Designing a minibinder for a bacterial bAvd-like protein

A phenylalanine stands out from a helical face of our target, a bacterial bAvd-like domain-containing protein, with leucines beside it and charged residues around the edge.

The target sequence: MALYYHLPVYKASYDLLLAIFLLTKNFSREYKYTIGEDLKKTAAEMILNIYRANSAAAKKEIIQKARENLEVIRLYTRLLKDLKQISAEKLIQVNELIESVSRQTAGWQNSSK

The starting design, a 79-residue minibinder: SEEIREIYEEFKEIIKDFEPKDREALLNAFKGYVGATIYADPENKEKYLEELRERVEQFRELAEDAPEDAEMFARIFFN

Every structure and outcome here is a computer prediction, and none is measured. Each variant is built on and compared with the template, the best design so far.

If we change glutamate 3 to glutamine, alanine 36 to serine and methionine 72 to glutamate, does the binder lose grip? Its Glu3 has no lasting contact, while Ala36 touches target His6 and Met72 target Phe21.

Prediction: no, its modelled grip tightens, and this becomes the template. Both contacts persist, and binder Glu72 adds a salt bridge to target Lys40, though near the like-charged Glu37. No single substitution can take the credit.

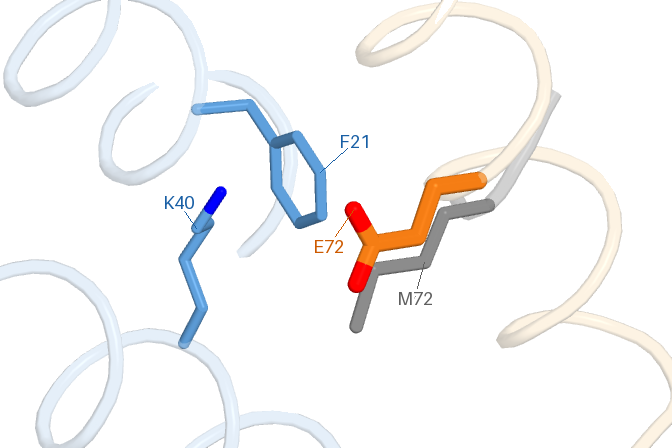
Methionine 72 (gray) to glutamate (orange), with target Phe21 and Lys40 (blue). Each close-up shows one of several predicted models, with close polar atoms joined by dashes; the text follows the consensus of the predictions, so the two can differ.

What affinity change is expected from glycine 32 to asparagine? The glycine only grazes target Tyr5.

Prediction: none to speak of, so the template stays. The asparagine merely brushes target Ala2, suggesting a peripheral position.

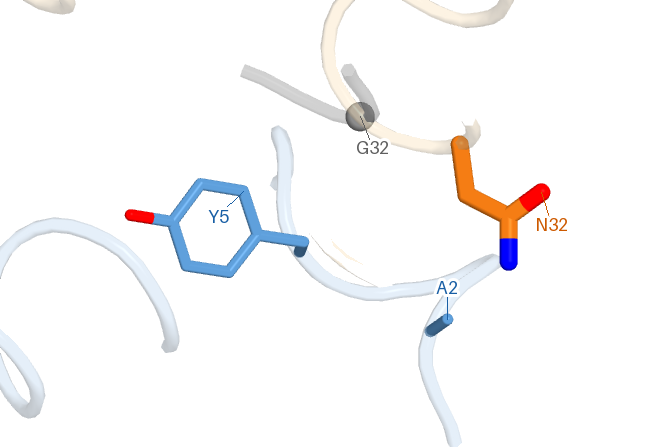
Glycine 32 to asparagine, with target Ala2 and Tyr5.

If we change leucine 62 to tryptophan, do we lose affinity? The leucine, on binder helix 3, rests against target Phe21, Leu22 and Lys25.

Prediction: yes, computed affinity falls sharply. No reliable bound arrangement emerges, probably because the double ring is too bulky for this spot.

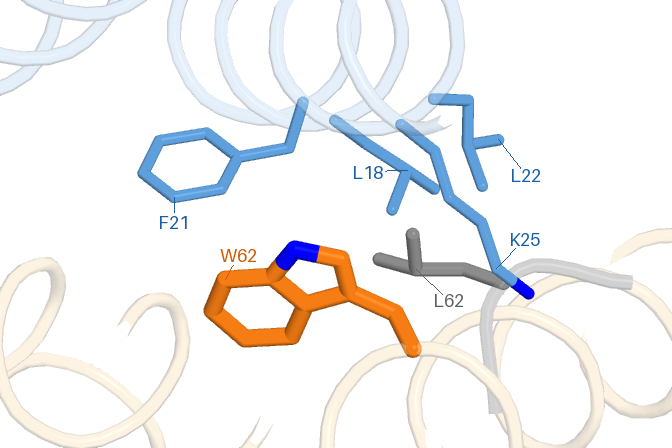
Leucine 62 to tryptophan, with target Leu18, Phe21, Leu22 and Lys25.

Does glutamate 72 to tyrosine strengthen or weaken the complex? The glutamate, on helix 4, touches the target's Phe21 and pairs with its Lys40.

Prediction: neither, and the template stands. Tyrosine keeps the Phe21 contact without the salt bridge, so that pairing looks dispensable.

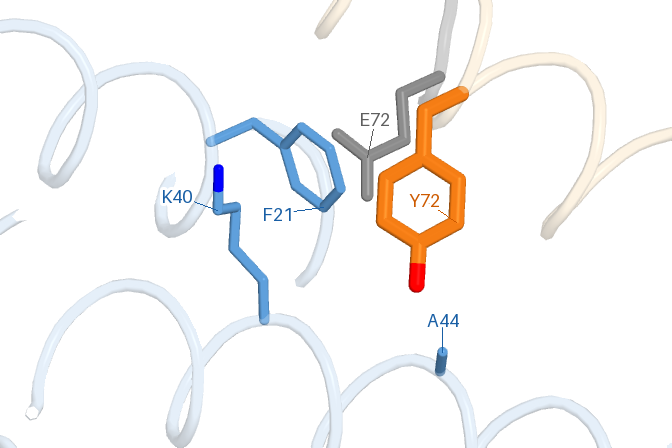
Glutamate 72 to tyrosine, with target Phe21, Lys40 and Ala44.

Would a variant with phenylalanine 59 to valine and phenylalanine 78 to tyrosine lose grip? The first ring skims target Leu18, and the second, in the binder's tail, leans on target Tyr5.

Prediction: yes, its modelled grip loosens greatly. There is no dependable placement to explain why, though shrinking residue 59 might disturb the binder's own packing.

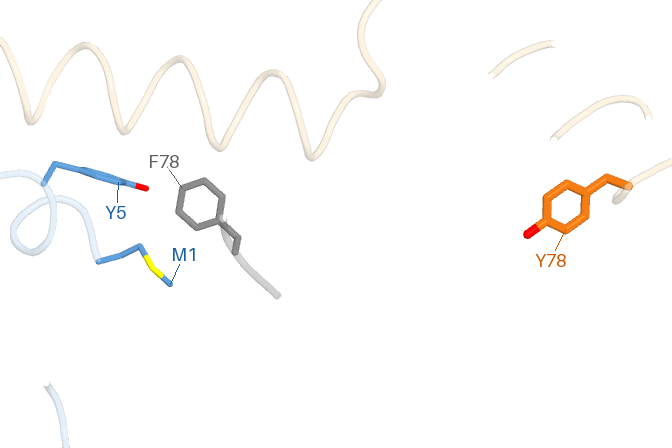
Phenylalanine 78 to tyrosine, overlaid on the template's pose, with target Met1 and Tyr5.

What affinity change is expected from glutamate 72 to leucine, phenylalanine 73 to glutamine and asparagine 79 to phenylalanine? Binder Glu72 meets target Phe21 and Lys40, binder Phe73 nestles among target Tyr14, Leu17, Leu18 and Phe21, and the terminal asparagine has no stable partner.

Prediction: a large decrease, with no convincing docked structure. Putting a polar amide into a hydrophobic patch is the likeliest cause, although three substitutions arrive together.

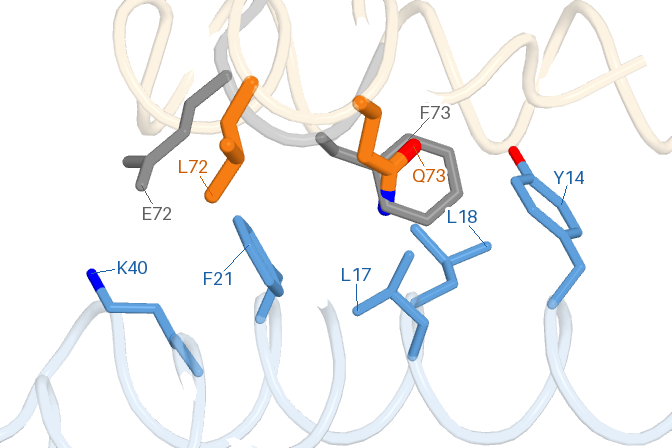
Phenylalanine 73 to glutamine and glutamate 72 to leucine, with target Tyr14, Leu17, Leu18, Phe21 and Lys40.

If we change aspartate 22 to tyrosine, do we lose affinity? This helix 2 aspartate makes no consistent target contact.

Prediction: no, computed affinity rises greatly, giving a new template. The tyrosine makes no consistent contact either, so the interface does not explain the gain.

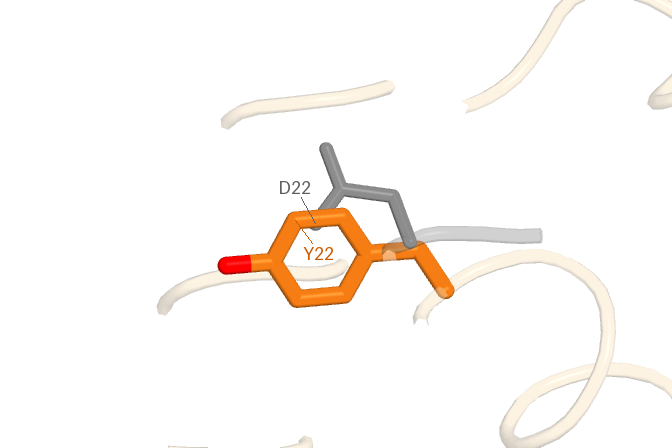
Aspartate 22 to tyrosine, with no target residue near enough to draw.

Do asparagine 28 to methionine, glutamate 72 to valine and phenylalanine 73 to tyrosine strengthen or weaken the complex? The asparagine grazes target Tyr5, the glutamate meets target Phe21 and Lys40, and the phenylalanine fills the hydrophobic patch.

Prediction: they weaken it greatly. The binder shifts, its Met28 brushes target Met1, its Val72 keeps only target Phe21, and its Tyr73 loses target Tyr14. The added hydroxyl may suit the greasy patch poorly, but its effect is not isolated.

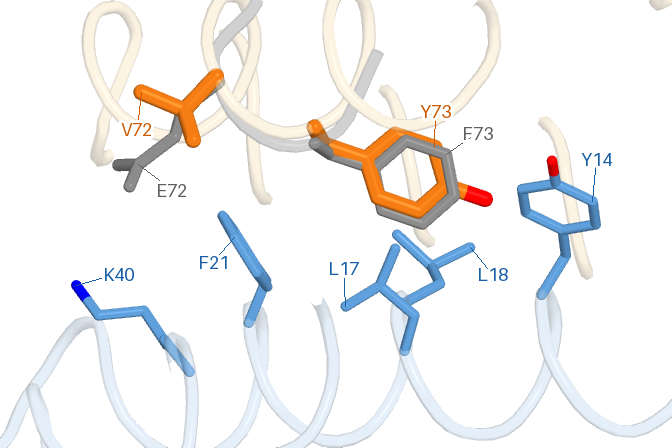
Phenylalanine 73 to tyrosine and glutamate 72 to valine, with target Tyr14, Leu17, Leu18, Phe21 and Lys40.

Would a variant with arginine 55 to glutamate and glutamate 72 to leucine lose grip? The helix 3 arginine lies on the target's Tyr14 and pairs with its Asp15, near its Lys11. Binder Glu72 meets target Phe21 and Lys40.

Prediction: yes, its modelled grip loosens greatly. Binder Glu55 pairs with Lys11 but leaves Tyr14 and faces the negative Asp15, while the leucine keeps only Phe21. Since tyrosine is tolerated at 72, the charge reversal is the stronger suspect.

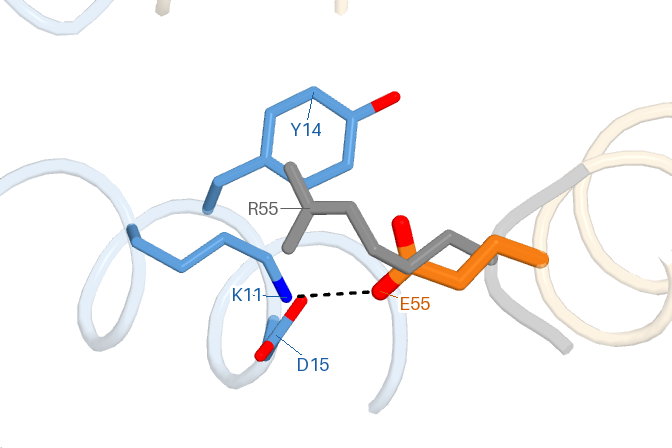
Arginine 55 to glutamate, with target Lys11, Tyr14 and Asp15.

What affinity change is expected from arginine 75 to lysine and phenylalanine 78 to valine? The arginine has no regular target partner, and the phenylalanine leans on target Tyr5.

Prediction: an increase, and both substitutions join the template. Neither new side chain holds the target, but the binder shifts, bringing its Tyr33 against target Tyr14 and into a hydrogen bond with target Asp15. The benefit may come from this repositioning.

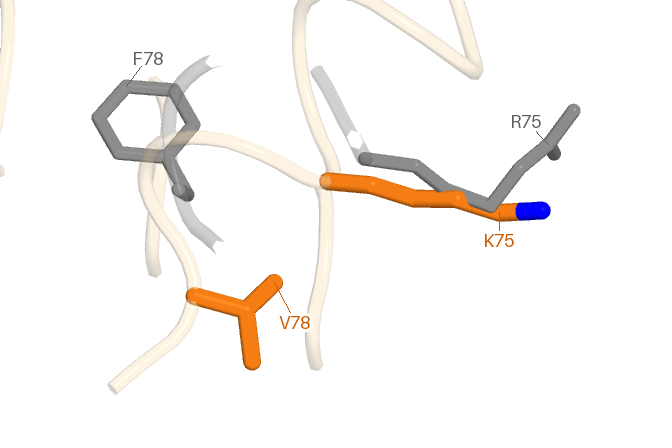
Phenylalanine 78 to valine and arginine 75 to lysine, with the old binder overlaid on the new pose and no target residue near enough to draw.

If we change phenylalanine 73 to isoleucine, do we lose affinity? The ring still spans target Tyr14, Leu17, Leu18 and Phe21.

Prediction: yes, computed affinity falls. Isoleucine reaches only Phe21, suggesting that being hydrophobic is not enough without the ring's reach.

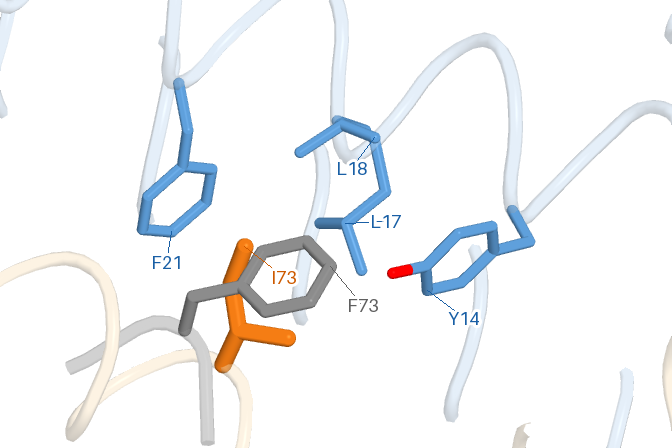
Phenylalanine 73 to isoleucine, with target Tyr14, Leu17, Leu18 and Phe21.

Do serine 36 to glycine, phenylalanine 73 to tyrosine and phenylalanine 77 to leucine strengthen or weaken the complex? The serine touches target Tyr10 and shares a backbone hydrogen bond with target Tyr5. Binder Phe73 occupies its patch, and binder Phe77 meets target Tyr14, Leu17, Ile47 and Tyr51.

Prediction: they weaken it. The glycine hardly reaches the target, the tyrosine again loses Tyr14, and the leucine retains Tyr14 alone. Thinner packing at any of these sites could be responsible.

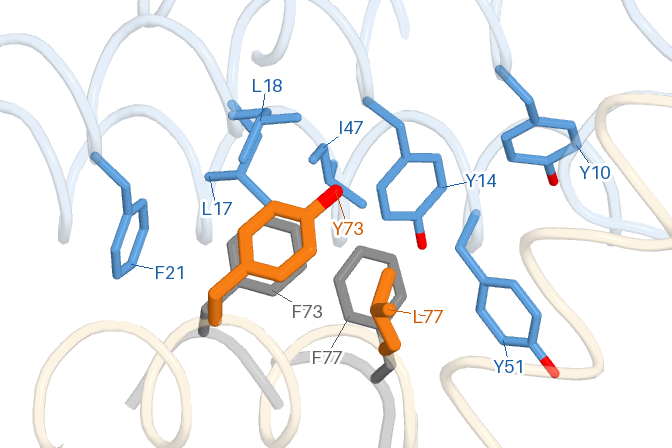
Phenylalanine 73 to tyrosine and phenylalanine 77 to leucine, with target residues including Tyr14, Leu17, Phe21, Ile47 and Tyr51.

Would a variant with glutamate 72 to arginine lose grip? The glutamate sits on the target's Phe21, between its attractive Lys40 and repulsive Glu37.

Prediction: no, its modelled grip stays about the same, and the template is kept. Arginine holds Phe21, pairs with Glu37 and faces Lys40, apparently an even trade of charges.

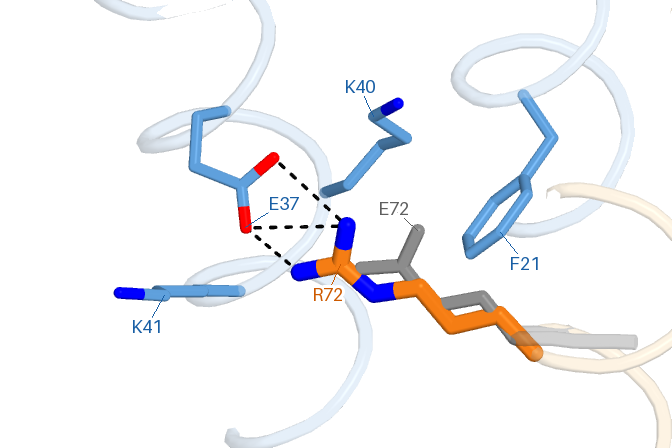
Glutamate 72 to arginine, with target Phe21, Glu37, Lys40 and Lys41.

What affinity change is expected from tyrosine 33 to aspartate and glycine 35 to serine? The binder's tyrosine covers target Lys11, Tyr14 and Asp15, hydrogen bonding to the last, while the glycine skims target Tyr5.

Prediction: a large decrease. The aspartate scarcely reaches Lys11, and the serine finds no lasting partner. Losing the ring and placing an acid near Asp15 plausibly hurts, though the serine may contribute.

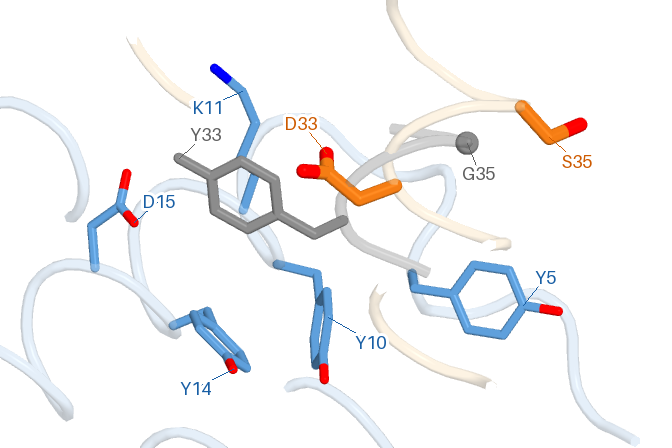
Tyrosine 33 to aspartate and glycine 35 to serine, with target Tyr5, Tyr10, Lys11, Tyr14 and Asp15.

If we change glutamine 58 to lysine, glutamate 61 to aspartate and phenylalanine 73 to tryptophan, do we lose affinity? The glutamine touches target Leu18 and Leu22, the glutamate touches Leu22 and pairs with target Lys25, and the phenylalanine fills its patch.

Prediction: yes, computed affinity falls steeply. Lysine keeps both leucine contacts, but the shorter aspartate loses the salt bridge, tryptophan loses Leu18, and binder Tyr33 sheds contacts. Too little reach at 61 and too much bulk at 73 may both matter.

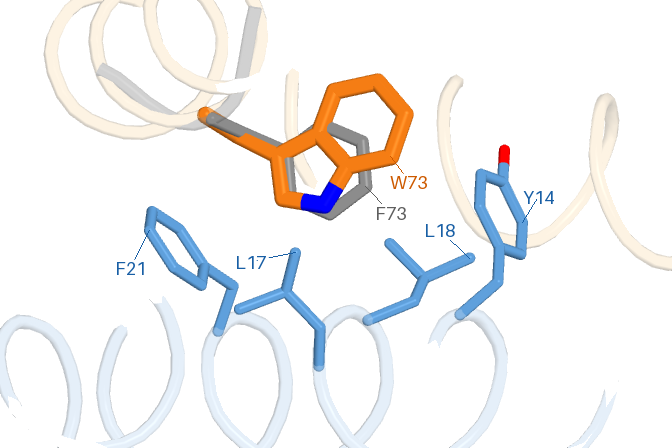
Phenylalanine 73 to tryptophan, with target Tyr14, Leu17, Leu18 and Phe21.

Does phenylalanine 73 to glutamine alone strengthen or weaken the complex? It replaces the ring lying among target Tyr14, Leu17, Leu18 and Phe21.

Prediction: it weakens it greatly. The binder moves, and the glutamine ends up against the target's own Tyr33. A polar side chain seems unable to anchor the hydrophobic patch.

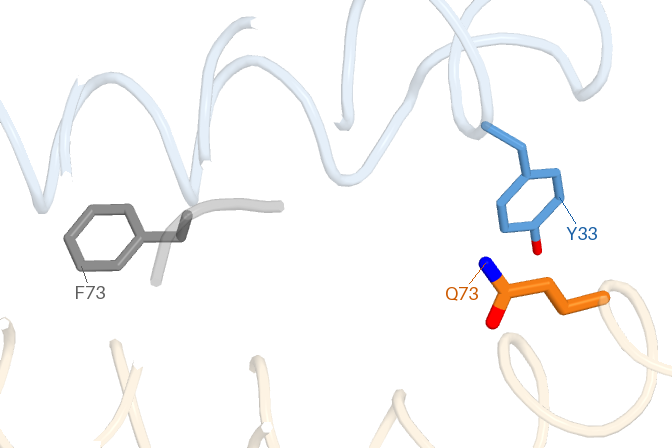
Phenylalanine 73 to glutamine, with the old binder overlaid on the new pose and target Tyr33 drawn.

The best design, predicted to bind far better than the start, carries glutamate 3 to glutamine, aspartate 22 to tyrosine, alanine 36 to serine, methionine 72 to glutamate, arginine 75 to lysine and phenylalanine 78 to valine.

Its sequence: SEQIREIYEEFKEIIKDFEPKYREALLNAFKGYVGSTIYADPENKEKYLEELRERVEQFRELAEDAPEDAEEFAKIFVN

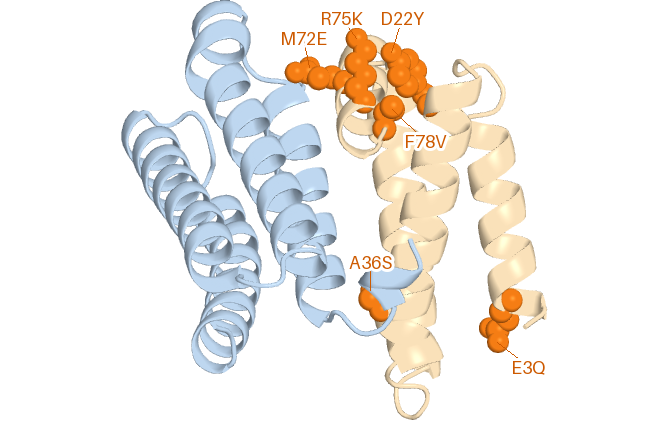
The final complex, with the target pale blue, the binder pale orange and substituted side chains as orange spheres.

The predictions favor a hydrophobic center on binder helix 4: Phe73 among target Tyr14, Leu17, Leu18 and Phe21, supported by the binder's Ile76 and Phe77, with a modestly sized leucine at 62 on helix 3. Around it, they favor binder Tyr33 and Arg55 against target Tyr14 and Asp15, and acids at 51, 61, 65 and 69 facing target lysines, though none of these rim residues is tested alone. Binder position 72 accepts glutamate, tyrosine or arginine, and tyrosine at 22 helps for reasons the contacts leave open.

They disfavor tryptophan at 62 and every variant that replaces Phe73, whether with something smaller, larger or more polar. Variants that put an acid at binder position 33 or 55, near target Asp15, also fare poorly.